Side-chain swaps in a minibinder for a RelE/ParE family toxin

The target is a type II toxin-antitoxin system RelE/ParE family toxin from an unclassified Aquirufa.

Target sequence: MTCYKIHSAPLVYAELNGSVLWYNRQAAQLGGHFLKQISNSIGLISQFPHVTYIRYSPQIRCCIISHFPYMIHYQVDEGKQAIYIIAILHMRRKGSER

Starting binder: MPKELRLLIAFIIKTQYFIRKAKSKEEAKEMVRRLAKRFGIEGFEKDLDEIVDFGFDSDSSEESFRAMLEAAIEEGFDFSDLEWGEL

Co-folded model of the target and the binder:
Amino acid sequence: MTCYKIHSAPLVYAELNGSVLWYNRQAAQLGGHFLKQISNSIGLISQFPHVTYIRYSPQIRCCIISHFPYMIHYQVDEGKQAIYIIAILHMRRKGSER
Amino acid sequence: MPKELRLLIAFIIKTQYFIRKAKSKEEAKEMVRRLAKRFGIEGFEKDLDEIVDFGFDSDSSEESFRAMLEAAIEEGFDFSDLEWGEL
Repeated sequence: MTCYKIHSAPLVYAELNGSVLWYNRQAAQLGGHFLKQISNSIGLISQFPHVTYIRYSPQIRCCIISHFPYMIHYQVDEGKQAIYIIAILHMRRKGSER
Repeated sequence: MPKELRLLIAFIIKTQYFIRKAKSKEEAKEMVRRLAKRFGIEGFEKDLDEIVDFGFDSDSSEESFRAMLEAAIEEGFDFSDLEWGEL
């Protein structure tokens, strides 16, 4: 059993907070559900850091968060067995228009 | 639960606790800015202030806060280590 060590950029703390508050405004249970899916996704990439697509050259991978239009942007350091979460962002219209 | 995930959850829960506890937006912003400094989060004061404004202005209910706490427990968050006092 190998779990990669997780580190987060400081901006992630603000981004997640804002998203959770936004979902709480939409419905009482949604912020909690979002938090649960974030937890599941971080757990997944800590065990399977290469299960995801490389979106921006071989350095940055994105994990789609189940049931929510958000992605975890992260990098993997194999030598340190560490994951660096750079951002958790909405699938914005600017980058992935639909 | 990875340590970093625990820190993220703790920050979110404490932020929303302070927003609910504060008597004004200005008090809530001060509390959250102090919390951010303790977490080593500097340079994002405007982002945090906007979050506090949104949280204070929304119909943020005890029901929503309780649901968030329950979700954290389901994910293995241990509240025995969480300090609820002011920072």

All structures and binding outcomes here are computer predictions, not measurements.

1. For the L5Q+L7H+I9V mutant, we'd expect much weaker binding than for the parent sequence, which is the best design so far (here, the starting binder). In the parent's first helix, L5 rests against target S39 and I42, L7 against Y13, and I9 against L35. The mutant has no reliable placement on the target. Lost hydrophobic surface may contribute, but no single swap can be blamed, and all three are dropped.

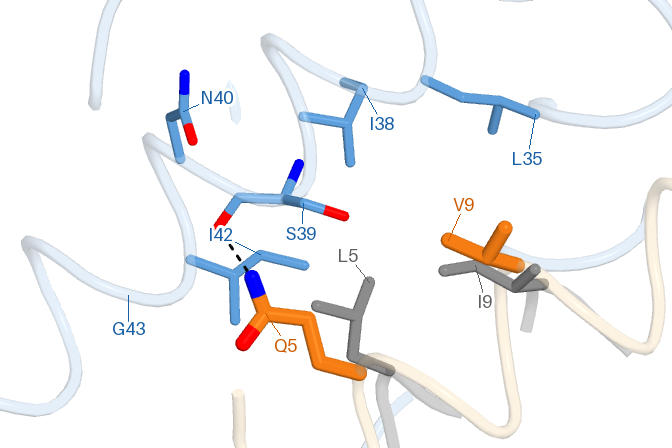
L5Q and I9V near target L35, S39 and I42, with old side chains in gray, new ones in orange and target residues in blue. Here and below, any dashes link polar atoms that lie close in one sampled model; the discussion ignores those that don't recur across predictions.

2. With L5T, predicted engagement of the target falls sharply. Threonine still reaches target S39 and I42, and binder P2 picks up target I6. However, binder L7 and S64 leave target Y13 and N24, and binder E74 loses its salt bridge to K36. Threonine branches close to the backbone, which suits helices poorly and may unsettle the fit. L5 stays.

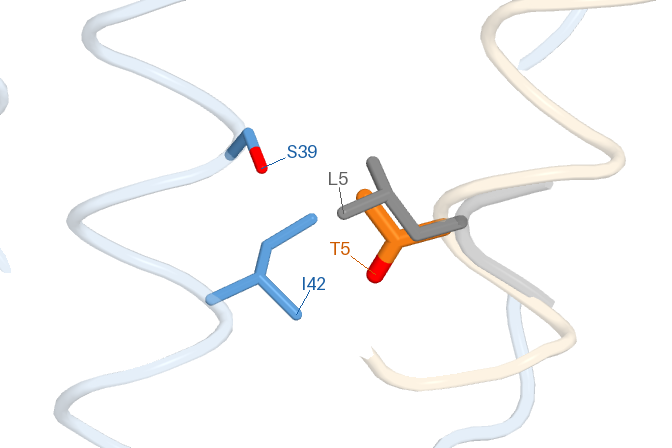
L5T beside target S39 and I42.

3. Checked in silico, A72G looks like a downgrade. The alanine, in binder helix 4, only grazes target L35, and glycine makes no lasting contact. With so little interface at stake, the likelier cost is glycine's flexibility loosening the helix. A72 stays.

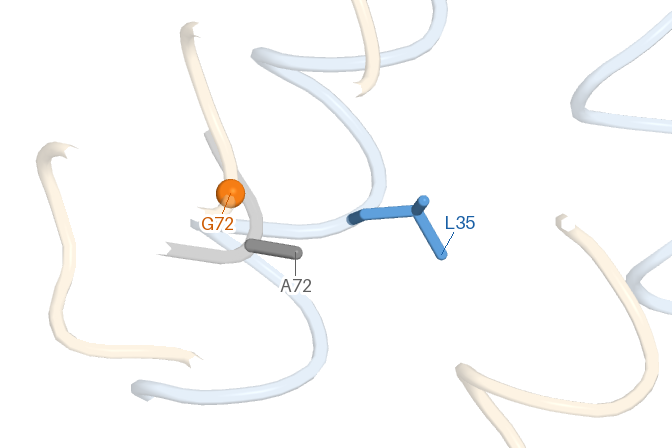
A72G beside target L35.

4. For A67L, we'd expect weaker binding than the parent's. This helix 4 position trades target Q29 for A28, while binder E63 loses A28. Farther off, binder F77 gains target S39, but L7 leaves Y13 and E4 loses a hydrogen bond to S8. The bulkier leucine seems to shift how the binder sits, so alanine remains.

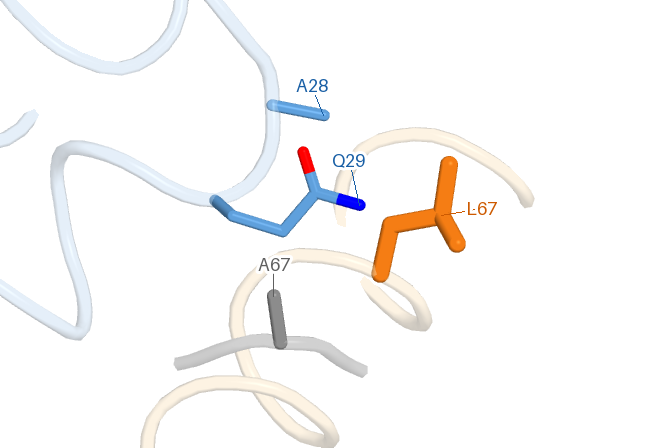
A67L with target A28 and Q29.

5. Modelled engagement drops steeply with E4N. In helix 1, the glutamate lies along target strand residues I6, H7 and S8, hydrogen bonding to the S8 backbone and to the S8 and Y13 side chains. Asparagine contacts only I6, bonding to its backbone. Binder P2 gains target I6, while L7 loses Y13. A shorter, neutral side chain apparently cannot span the same polar network, and E4 is retained.

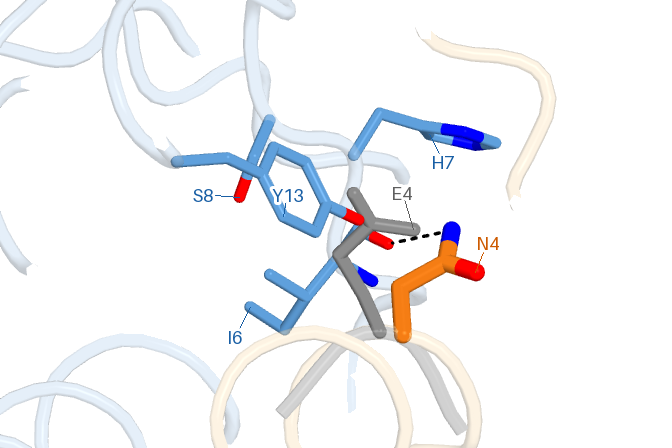
E4N with target I6, H7, S8 and Y13.

6. On the computer, F54I looks like a wash. The ring in binder helix 3 covers target L21, W22 and R25, whereas isoleucine just brushes R25. Meanwhile, binder M68 replaces I9 against target L35. The contacts don't explain why losing so much packing costs so little. With no gain, the parent keeps F54.

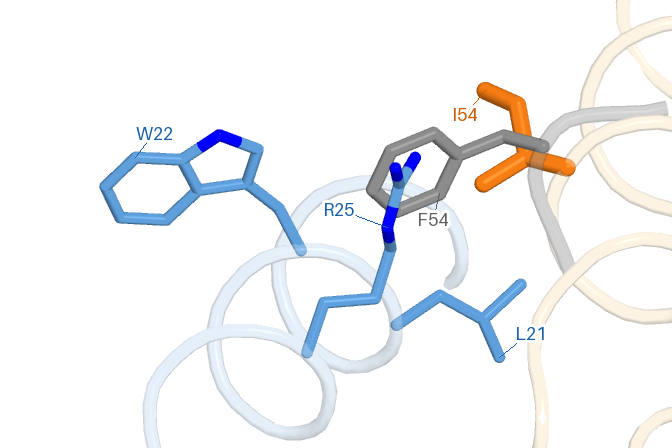
F54I with target L21, W22 and R25.

7. The A71L mutant is expected to bind less well than the parent. Both side chains sit against target G32 from helix 4. The mutant adds a hydrogen bond from binder Q16 to target N17, plus P2 on I6 and M68 on L35, but binder L7, I9 and I51 lose Y13, L35 and G18, respectively. A glycine lets helices approach closely, and leucine may prop them apart. A71 stays.

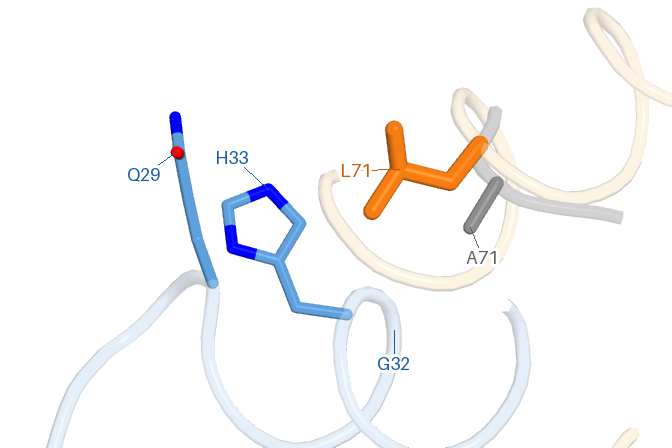
A71L with target Q29, G32 and H33.

8. Predicted engagement falls away sharply with I12L+L48Y+E75K. In the parent, binder I12 meets target L16, N17 and V20, L48 meets A14, and E75 lies against K36 and S39, hydrogen bonding to the latter. The mutant has no dependable binding mode. Tyrosine could crowd A14 and lysine could repel K36, but these effects can't be separated. None of the swaps is kept.

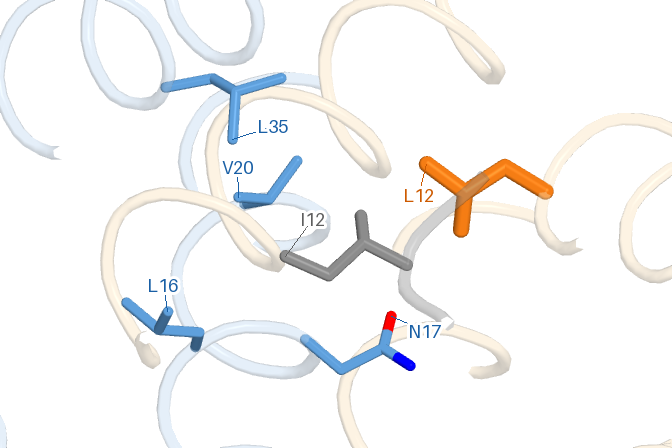
I12L, laid onto the parent's pose, with target L16, N17, V20 and L35.

9. In silico, L5S comes out about level with the parent. Serine hardly reaches target S39 and I42. Binder M68 takes over target L35 from I9, S58 leaves R25, and E75 loses its hydrogen bond to S39. Leucine's packing therefore seems dispensable, and threonine's trouble in mutant 2 more plausibly reflects its branched shape than its polarity. The parent is unchanged.

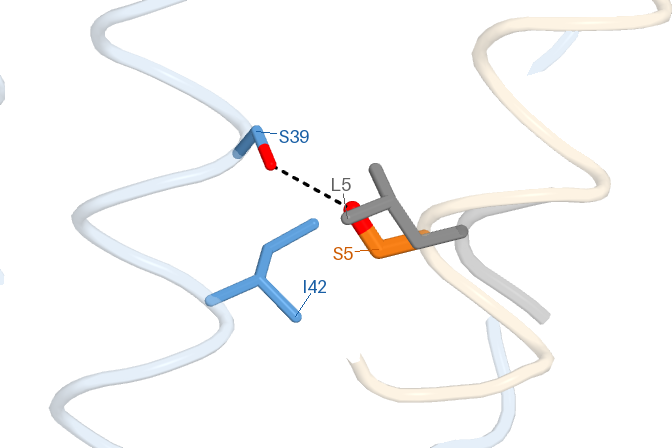
L5S beside target S39 and I42.

10. For I12V+T15V+Q16L, we'd expect far weaker binding than the parent's. All three sit in binder helix 1, where I12 covers target L16, N17 and V20, T15 hydrogen bonds to N17, and Q16 touches L21 and bonds to N24. No convincing complex emerges. Valine and leucine side chains cannot make those hydrogen bonds, a plausible cause that this combination doesn't isolate. The set is dropped.

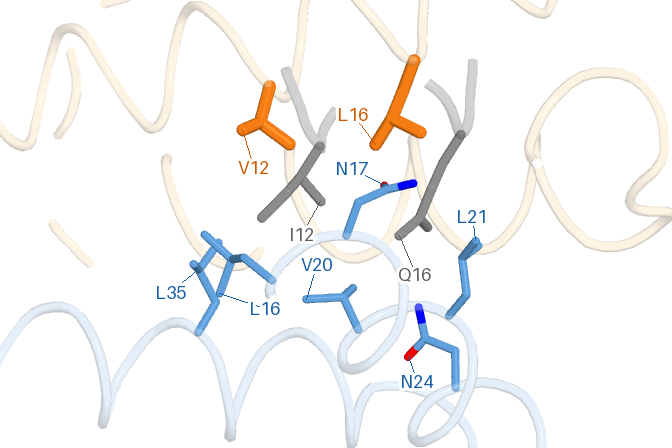
I12V and Q16L with target L16, N17, V20, L21, N24 and L35.

11. Computed engagement collapses with T15G. Binder T15 both touches and hydrogen bonds to target N17, and the glycine mutant cannot be placed with any certainty. This single swap suggests that position 15 matters, though glycine may act by weakening helix 1 as well as by removing the hydroxyl. T15 stays.

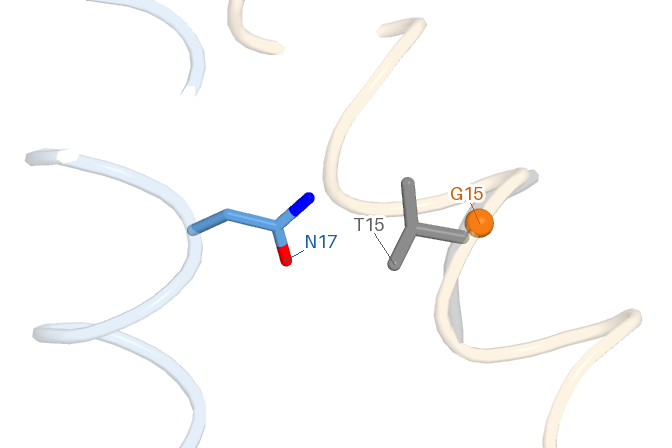
T15G, laid onto the parent's pose, beside target N17.

12. Checked in silico, I41L looks like an upgrade. In this binder loop, isoleucine touches only target Y13, while leucine reaches both Y13 and P10. The two are the same size, but leucine branches farther from the backbone, which probably fits it better against the two rings. This mutant becomes the parent sequence.

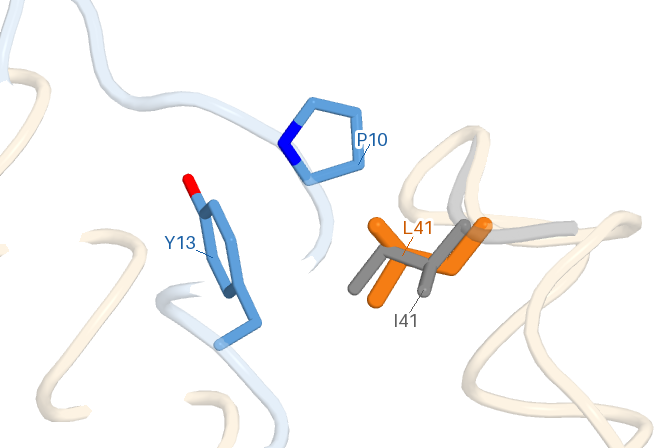
I41L with target P10 and Y13.

13. For S64A, we'd expect binding on par with the new parent's. The helix 4 residue keeps target N24 and adds A28, and binder P2 gains target I6. Serine's hydroxyl seems unnecessary here, but the extra contacts bring no clear benefit. The swap is not carried forward.

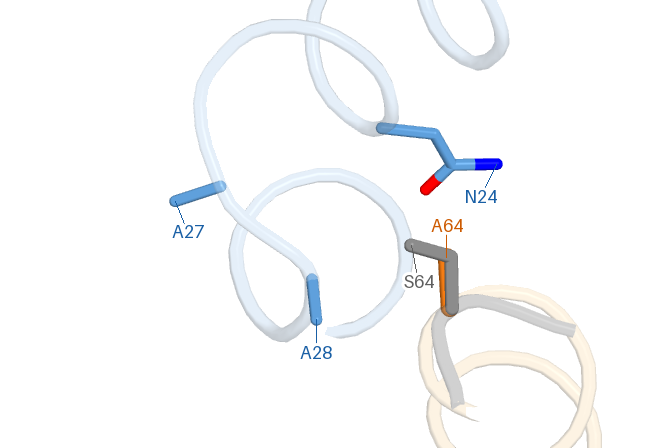
S64A with target N24, A27 and A28.

14. Predicted engagement is greatly reduced by E4L+F11Y+L41F. All three binder positions contact target Y13 in the parent, with E4 also on the I6 to S8 strand and L41 on P10. The mutant finds no trustworthy position. Losing E4's hydrogen bonds would fit mutant 5, though the larger side chains could also crowd Y13. The parent stands.

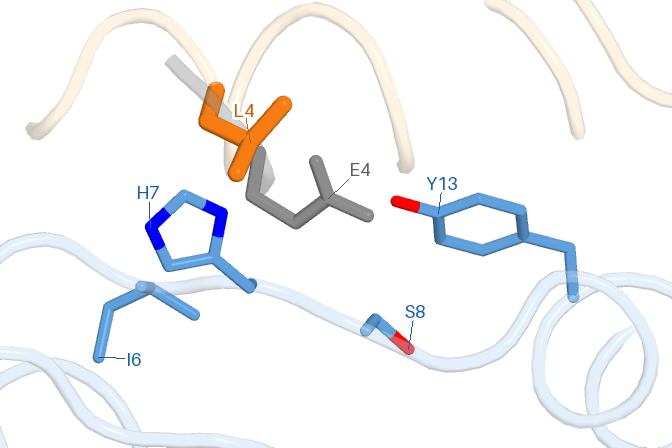
E4L with target I6, H7, S8 and Y13.

15. Modelled alone, F44A looks like a step up. The phenylalanine, in the same binder loop as L41, lies on target P10 and L11, and alanine keeps only P10. Binder E74 adds packing against its salt-bridge partner, target K36. Perhaps the smaller side chain lets the binder settle more comfortably, though the contacts alone don't show why. F44A joins I41L in the parent.

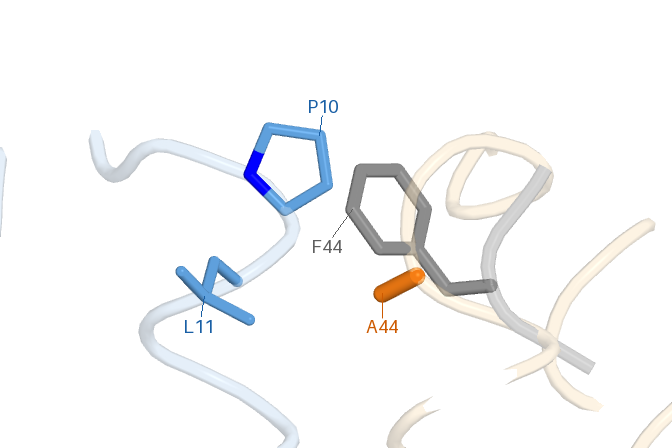
F44A with target P10 and L11.

16. For E4K+L5M+I12H, we'd expect binding well below the parent's. Beforehand, binder E4 bonds to target S8 and Y13, L5 touches S39, and I12 meets L16, N17 and V20. Afterward, there is no credible docked arrangement. Lysine cannot accept glutamate's hydrogen bonds, and histidine puts a polar ring on a largely greasy patch, so either could contribute. All three swaps are discarded.

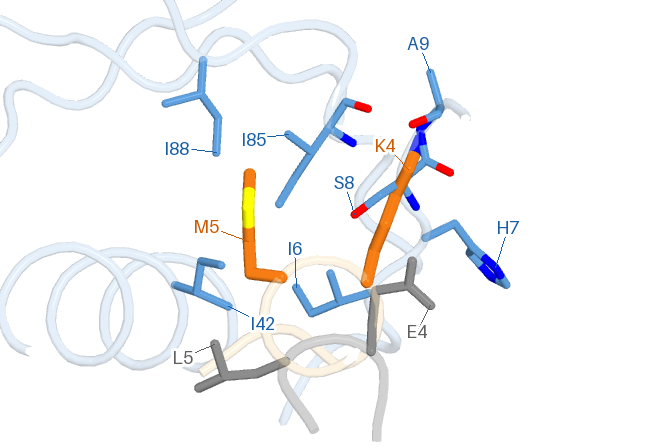
E4K and L5M, laid onto the parent's pose, with target I6, H7, S8, A9, I42, I85 and I88.

17. Predicted engagement strengthens with I12V+I51V+E75L. Binder V12 keeps target L16 and N17 but lets go of V20, and V51 in helix 3 keeps A14, N17 and G18. In helix 4, L75 still lies against K36 and S39, without the hydrogen bond. Binder S64 gains target A28, and E74 loses its extra packing on K36 but keeps the salt bridge. The valines may allow a closer fit, and leucine may suit the hydrocarbon stem of K36, but the credit is shared. I12V is evidently tolerable in this company, despite mutant 10. All three are kept.

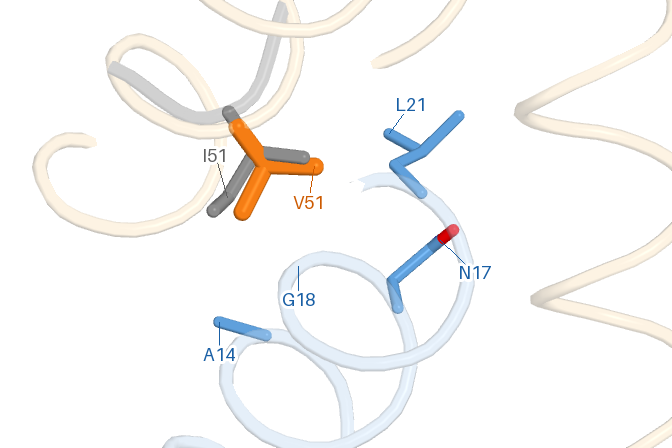
I51V with target A14, N17, G18 and L21.

The best design overall carries I12V+I41L+F44A+I51V+E75L. It is predicted to bind far better than the starting binder, with a confidently modelled interface.

Final binder: MPKELRLLIAFVIKTQYFIRKAKSKEEAKEMVRRLAKRFGLEGAEKDLDEVVDFGFDSDSSEESFRAMLEAAIELGFDFSDLEWGEL

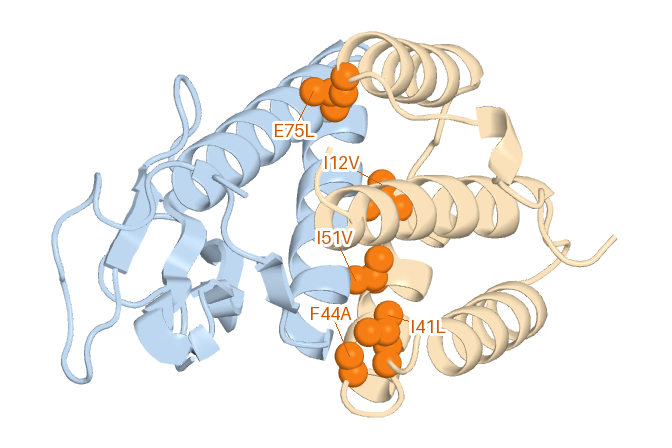
The final complex, with the target in pale blue, the binder in pale orange and side chains that differ from the start as orange spheres.

The predictions favor keeping the polar anchors of binder helix 1: glutamate at 4 for target S8 and Y13, and threonine at 15 for N17. The hydrogen bond from binder Q16 to target N24 and the salt bridge from E74 to K36 also persist, though neither binder residue is swapped alone.

Around those anchors, the predictions favor hydrophobic side chains of modest size. Binder L7, L8, F11 and L41 surround target Y13, with leucine preferred over isoleucine at 41 and alanine over phenylalanine at 44, both next to target P10. Valines at 12 and 51, flanking target N17, and leucine at 75, against K36 and S39, are supported only as a set. Binder positions 5, 54 and 64 have some latitude, accepting serine, isoleucine and alanine, respectively.

The models argue against shortening or replacing E4, putting threonine at 5, or placing glycine at helical positions 15 and 72. They also disfavor leucine's bulk at 67 and 71, where alanines suit the close approach to target Q29 and G32.